Scientist: The target is the Asp23/Gls24 family envelope stress response protein from Megasphaera.

Target sequence: MTGETKDIEFFVNDSVYVQVVSLALQEFSDLIPAKGRNVNVHQQEGTLTADIHIYGYYGDNLCVLARTVQEHVAAALQEMADPQTLEVHVTVDDVVLKEQS

Starting minibinder: MAKKIRWEYPDDFPDGDELQLSVELDNGKIVPARLEKGEKGVELDVKFDEELTFEDVKVALKALVEDAKKVLKALAR

In silico complex, binder last:
Amino acid sequence: MTGETKDIEFFVNDSVYVQVVSLALQEFSDLIPAKGRNVNVHQQEGTLTADIHIYGYYGDNLCVLARTVQEHVAAALQEMADPQTLEVHVTVDDVVLKEQS
Amino acid sequence: MAKKIRWEYPDDFPDGDELQLSVELDNGKIVPARLEKGEKGVELDVKFDEELTFEDVKVALKALVEDAKKVLKALAR
Repeated sequence: MTGETKDIEFFVNDSVYVQVVSLALQEFSDLIPAKGRNVNVHQQEGTLTADIHIYGYYGDNLCVLARTVQEHVAAALQEMADPQTLEVHVTVDDVVLKEQS
Repeated sequence: MAKKIRWEYPDDFPDGDELQLSVELDNGKIVPARLEKGEKGVELDVKFDEELTFEDVKVALKALVEDAKKVLKALAR
């Protein structure tokens, strides 16, 4: 028997998790968040998906950076949202020069 | 740890209304949030102040979700 469908669903606005991810990114000094919507979060049937866009610095190991960001953000979202499935995708959109030394 | 500053359970929560919630963190910072009731469900939204640390946000969000669920449980009965 499926219960009555009049029960009220509860959910957290995607923007809350966007803020969580954005704060997690601020802990990194070796990246710049990409311009525009650099963090997108979607929730669908127990799956929480975060798509993150960053710029890296020329000369850095960008694969290591992306993996580290992915792991850090995934840990944060797992703790805060406890989703059935968690997908965190990090894209390095561009590479910029460090000119401030 | 977070704890509530002031919290009142409403007798009902009709469609189109919002409720204001807040939690006070152990460091004294206050995190306001709102619940918005629509036809499809109740949505929790929070604007985190830039002064909050990542750990503050984690503690605050968990407390706010727990409070929101208590409100919904009370309204269901």

All structures and binding effects here are computed predictions, not measurements.

The first round is L44R/D45H/L61M. Binder L44 touches target F10 and V12, D45 contacts target N13 and hydrogen-bonds to S15, and L61 meets target V16 and M80. What happens?

Colleague: Computed binding drops sharply, and the starting design remains the parent sequence. The model cannot place the mutant reliably, so there are no contacts to read. Arginine's charge in a hydrophobic patch is a plausible cause, though the mutations aren't separated.

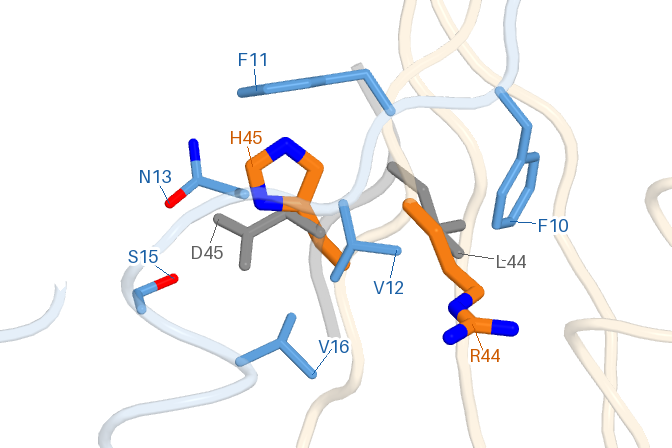
Binder mutations L44R and D45H near target F10, V12, N13 and S15, with old side chains gray, new ones orange and target residues blue. These views use one predicted model apiece and draw its polar contacts as dashes; the text counts only contacts that most of the models share.

Scientist: What about E8S/G41K/D45L? Binder E8 has no lasting target contact, G41 grazes target I8, E9 and F11, and D45 sits by target N13 and S15.

Colleague: This design is more likely to bind, by the model, and becomes the parent sequence. S8 stays clear, K41 lies against target F11, and L45 keeps the N13 contact without the S15 hydrogen bond. Binder K40 gains a backbone hydrogen bond to target E9, while E43 rests less on N13. Longer strand pairing and lysine's carbon chain against an aromatic ring may both help.

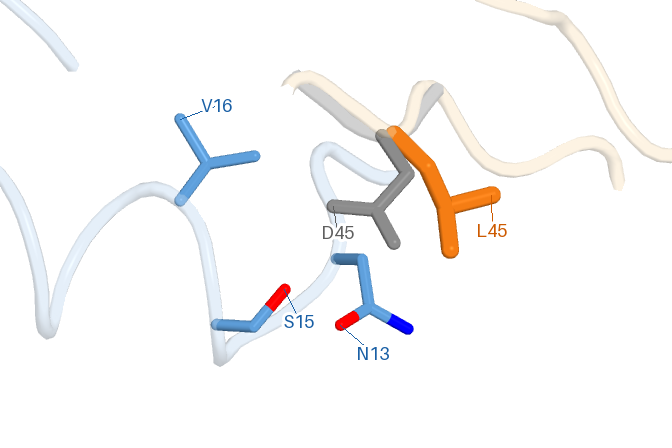
Binder mutation D45L with target N13, S15 and V16.

Scientist: Next is E39D/F48M. Binder E39 only brushes target I8, while F48 touches target V16 and Q19, hydrogen-bonding to Q19 through its backbone.

Colleague: Computed binding goes down, so neither is kept. D39 changes little. M48 retains the hydrogen bond but trades target V16 for V20, and binder F54 loses target L23 and A24. A flexible methionine may support this hydrophobic cluster less well than a rigid ring.

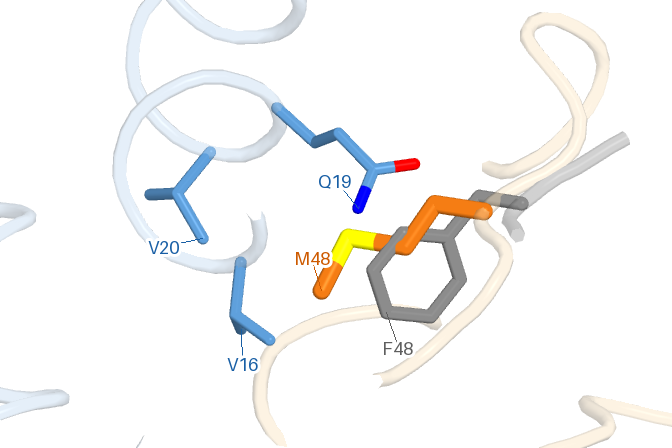
Binder mutation F48M beside target V16, Q19 and V20.

Scientist: And L35I/L61V/A68V? Binder L35 skims target F10, A68 rests against it, and L61 touches target V16 and M80.

Colleague: By the model, it is less likely to bind, and the parent sequence stands. V61 and V68 keep their partners, but I35 leaves F10. Binder V46 and F48 lose their backbone hydrogen bonds to target Q19, and binder E55 nears the like-charged target E27. Valines suit helices poorly and may shift the fit.

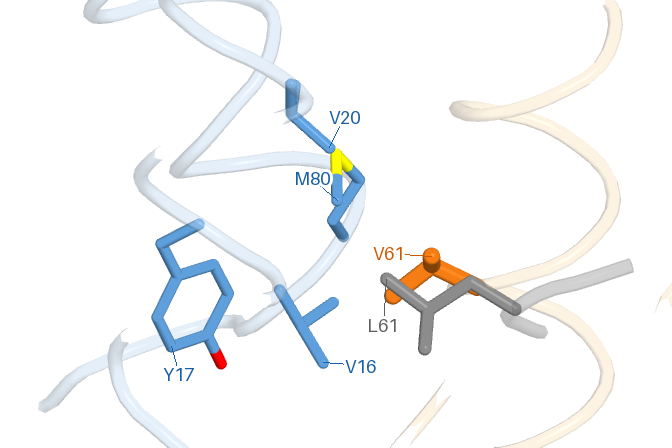
Binder mutation L61V among target V16, Y17, V20 and M80.

Scientist: How does F54Y/V57L/L61E fare? In the binder helix, F54 covers target L23, A24, A76 and M80, V57 touches L23, and L61 meets V16 and M80.

Colleague: Computed binding falls steeply, and the set is dropped. Y54 exchanges its hydrophobic contacts for a hydrogen bond to target E79, L57 moves onto target Q19, V20 and M80, and E61 loses V16. The backbone bonds to Q19 also go. Burying glutamate's charge is probably costly, and the larger leucine may add crowding.

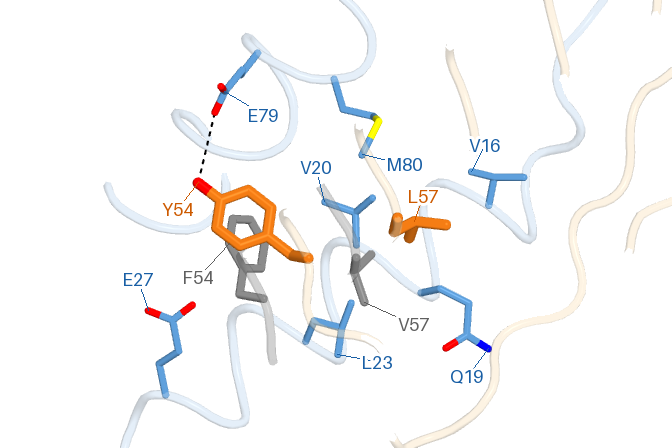
Binder mutations F54Y and V57L with target V16, Q19, V20, L23, E79 and M80.

Scientist: Then V42M/L44F. Binder V42 pairs its backbone with target E9 and F11. L44 does so with target F11 and N13, its side chain touching F10 and V12.

Colleague: The model makes this less likely to bind, so it isn't carried forward. The pairing survives, M42 reaches target I8, and F44 adds target V16, which binder F48 loses. The extra bulk may displace a neighbor, so added contacts need not mean a better fit.

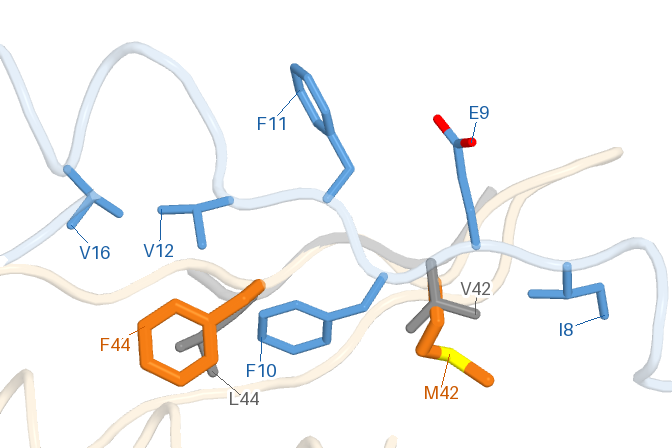
Binder mutations L44F and V42M along target I8, E9, F10, F11, V12 and V16.

Scientist: What of V42A/F54Y? Binder V42 provides that backbone pairing, and F54 covers target L23, A24, A76 and M80.

Colleague: Computed binding holds about level, and the parent sequence stays. A42 pairs as before, and Y54 keeps all of phenylalanine's partners. Tyrosine can apparently fit here, which points toward V57L, L61E or the combination as the trouble in round five.

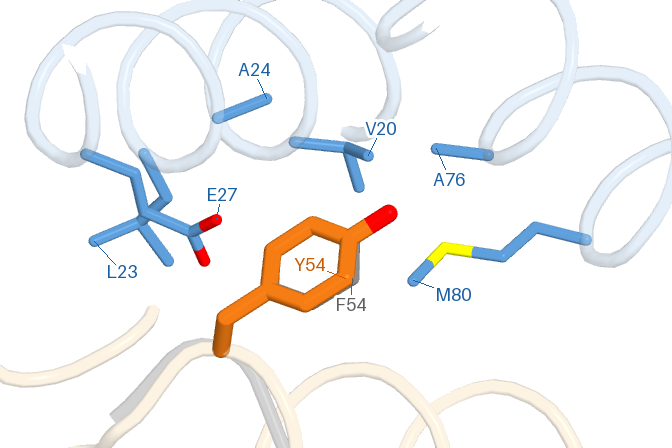
Binder mutation F54Y against target L23, A24, A76 and M80.

Scientist: Now E39K/K40R/K47A. Binder E39 grazes target I8, K40 makes a backbone bond to target E9, and K47 lightly touches target Q19.

Colleague: It is about as likely to bind, by the model, and isn't adopted. K39 has no lasting contact, R40 keeps the backbone bond, and A47 still skims Q19. These side chains seem to matter little. Binder K62 also loses its salt bridge to target E79, without evident cost.

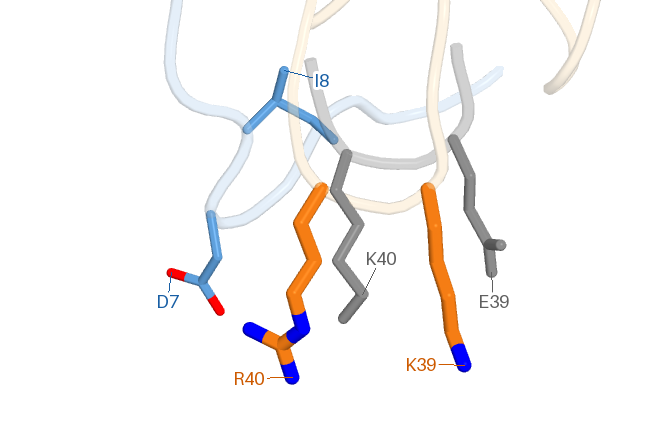
Binder mutations K40R and E39K near target D7 and I8.

Scientist: What happens with K37Q/E43W/L72F? Binder K37 brushes target I8, E43 hydrogen-bonds to target N13, and L72 lies against target F10.

Colleague: Computed binding goes far down, leaving the parent sequence in place. Q37 still brushes I8, W43 loses the hydrogen bond and only skims target F11 and N13, and F72 shifts from F10 to I8. The K62 salt bridge goes again. Losing both a polar partner for N13 and some cover for F10 may explain the drop.

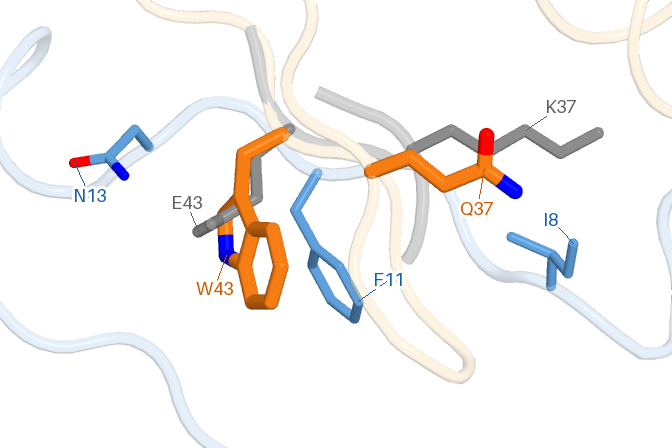
Binder mutations E43W and K37Q with target I8, F11 and N13.

Scientist: And V46F/V65F? Binder V46 touches target V16 and bonds to Q19 through its backbone, while V65 sits against target F10.

Colleague: This pair is much less likely to bind, by the model, and is discarded. F46 keeps valine's contacts and F65 adds target V12, while binder K69 loses F10. Those modest changes don't explain so large a fall, though the rings may overfill spaces sized for valine.

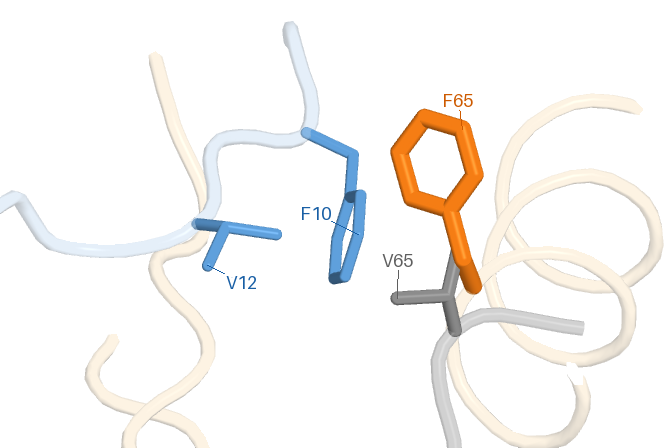
Binder mutation V65F beside target F10 and V12.

Scientist: Next comes E43Q/K47L/K62I. Binder E43 hydrogen-bonds to target N13, K47 grazes target Q19, and K62 forms a salt bridge with target E79.

Colleague: Computed binding is essentially unchanged, as is the parent sequence. Q43 keeps the hydrogen bond and rests against target F11 and N13, L47 still grazes Q19, and I62 just brushes E79. Position 43 apparently needs no charge, and the salt bridge again looks dispensable.

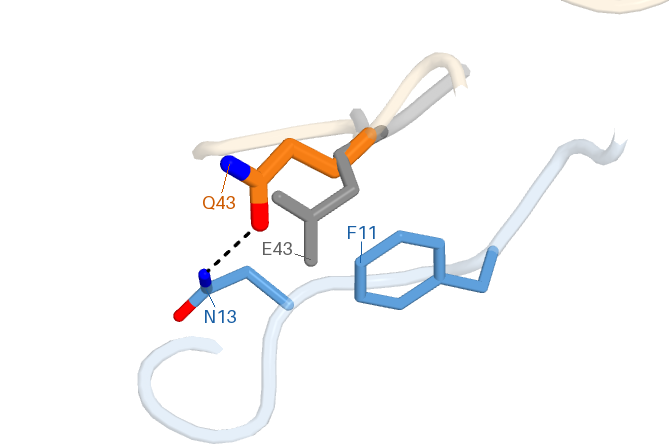
Binder mutation E43Q with target F11 and N13.

Scientist: What about K41F/F54K/K62Y? Binder K41 lies on target F11, F54 covers target L23, A24, A76 and M80, and K62 pairs with target E79.

Colleague: The model finds it far less likely to bind, and none is retained. F41 touches target E9 and F11, Y62 loses contact, and binder L61 leaves target M80. K54 keeps L23 and forms a salt bridge with target E27, but gives up the rest of the patch. A charge pair probably cannot repay that lost hydrophobic burial.

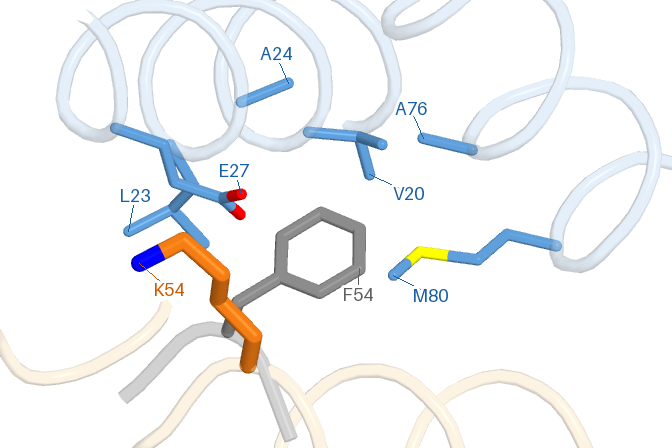
Binder mutation F54K among target L23, A24, E27, A76 and M80.

Scientist: Then E43Q/L61S, where binder E43 bonds to target N13 and L61 touches target V16 and M80?

Colleague: Computed binding goes down, so the parent sequence holds. Q43 retains its hydrogen bond, but S61 loses V16, and binder K58 slips off M80. Since E43Q appeared in a neutral round, serine is the likelier cause, being too short and polar to fill leucine's space.

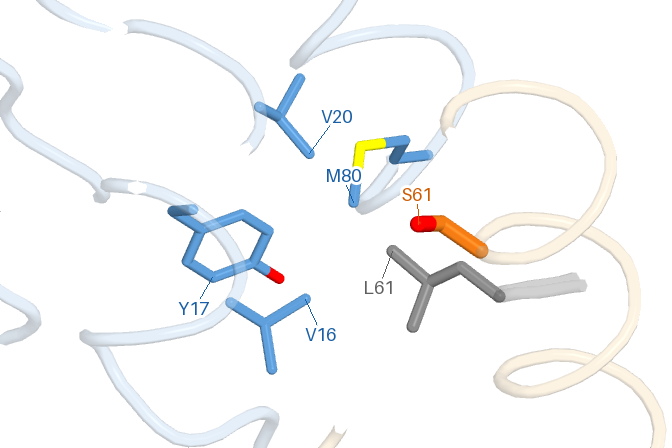
Binder mutation L61S near target V16, Y17, V20 and M80.

Scientist: How does V57A/A76S do? Binder V57 touches target L23, and the binder's own A76 has no lasting target contact.

Colleague: Computed binding goes up, and this becomes the parent sequence. A57 only skims L23 and S76 stays clear, but binder F48 now reaches target L23, and F54 reaches target V20. Small, helix-friendly alanine may let both rings settle closer, although a contribution from A76S can't be excluded.

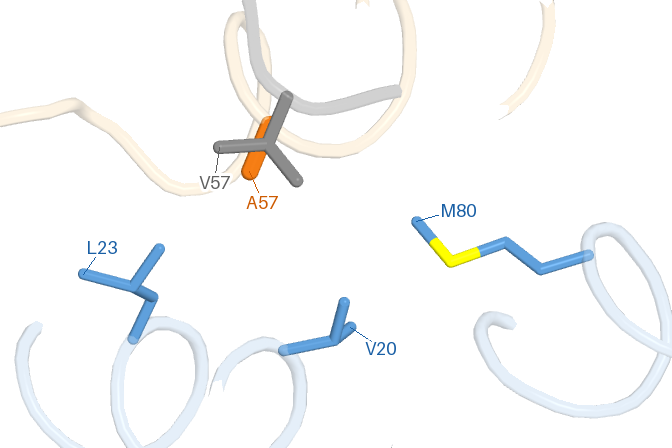
Binder mutation V57A with target V20, L23 and M80.

Scientist: Now L44I/F54R/K69N. Binder L44 touches target F10 and V12, F54 spans target V20, L23, A24, E27 and A76, and K69 lies along target F10.

Colleague: It is much less likely to bind, by the model, and is set aside. I44 keeps leucine's contacts. R54 gains a salt bridge with target E27 and a hydrogen bond to target H72, but loses V20 and L23. Binder N69 and V65 both lose F10. As with lysine at 54, polar gains probably fail to offset lost hydrophobic cover.

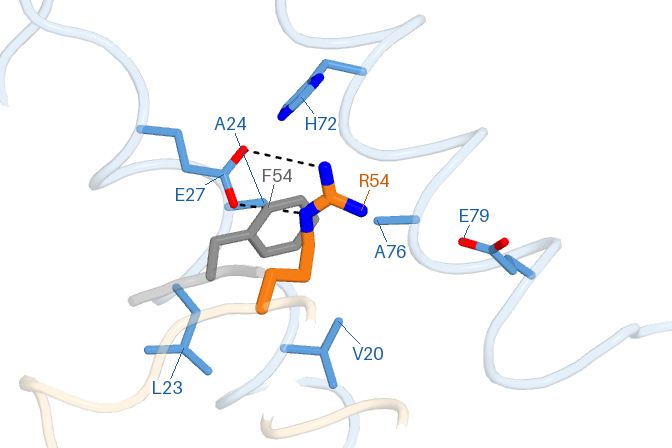
Binder mutation F54R with target V20, L23, A24, E27, H72 and A76.

Scientist: And F48P/E50M/F54S? Binder F48 touches target V16, Q19, V20 and L23, E50 brushes target L23 and Q26, and F54 covers the adjoining patch.

Colleague: Computed binding plunges, and the parent sequence is kept. No dependable arrangement of the complex emerges. Removing both rings probably empties the hydrophobic cluster, and proline also lacks a backbone NH for hydrogen bonding.

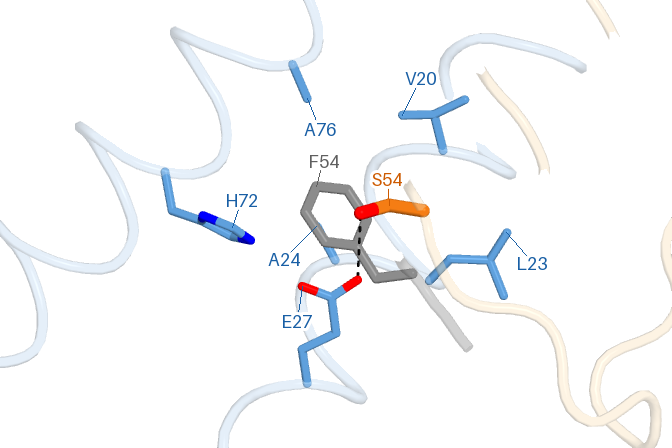
Binder mutation F54S near target V20, L23, A24, E27 and A76.

Scientist: What about K3R/E50P? Binder K3 has no lasting target contact, and E50 skims target L23 and Q26.

Colleague: Computed binding stays about the same, so neither is adopted. R3 remains away from the target, and P50 skims the same residues. This loop position seems peripheral enough to accept proline.

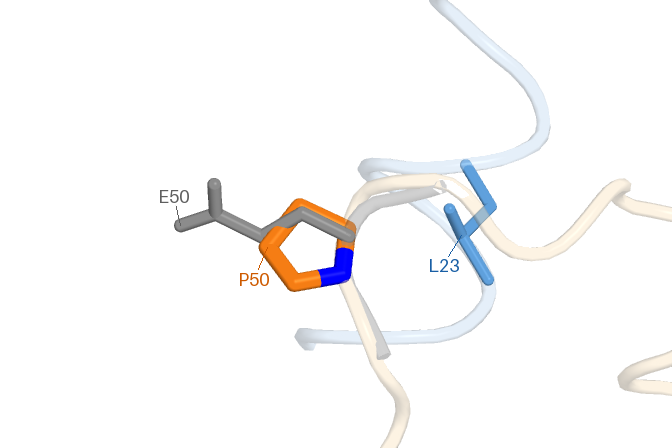
Binder mutation E50P beside target L23.

Scientist: Which design comes out best overall?

Colleague: The one carrying E8S/G41K/D45L and V57A/A76S, which is more likely to bind than the start, by the model, and has a confidently predicted interface.

Final sequence: MAKKIRWSYPDDFPDGDELQLSVELDNGKIVPARLEKGEKKVELLVKFDEELTFEDAKVALKALVEDAKKVLKALSR

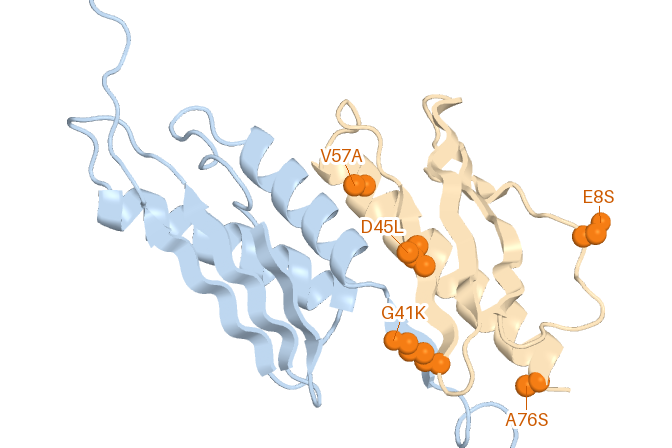
The whole final complex, with the target pale blue, the binder pale orange and side chains that differ from the start as orange spheres.

Scientist: So what does this target want from a binder?

Colleague: The predictions favor backbone pairing from binder positions 40, 42 and 44 to target E9, F11 and N13, with backbone bonds from 46 and 48 to target Q19. They favor lysine at 41 against target F11, glutamate or glutamine at 43 for target N13, and leucine at 45, though 41 and 45 only changed together in the improved design.

Hydrophobic fit appears central: leucine at 44 for target F10 and V12, leucine at 61 for target V16 and M80, and aromatic rings at 48 and 54 over target V20 and L23, with a small residue at 57. Binder V65, A68, K69 and L72 cover target F10. Binder K58 and K62 pair with target E79, but the latter seems optional.

Most mutations come in groups, so individual blame is uncertain. Still, the predictions argue against charged or small polar residues at 54 and 61, charge at 44, and bulky rings at 43, 44, 46, 65 and 72.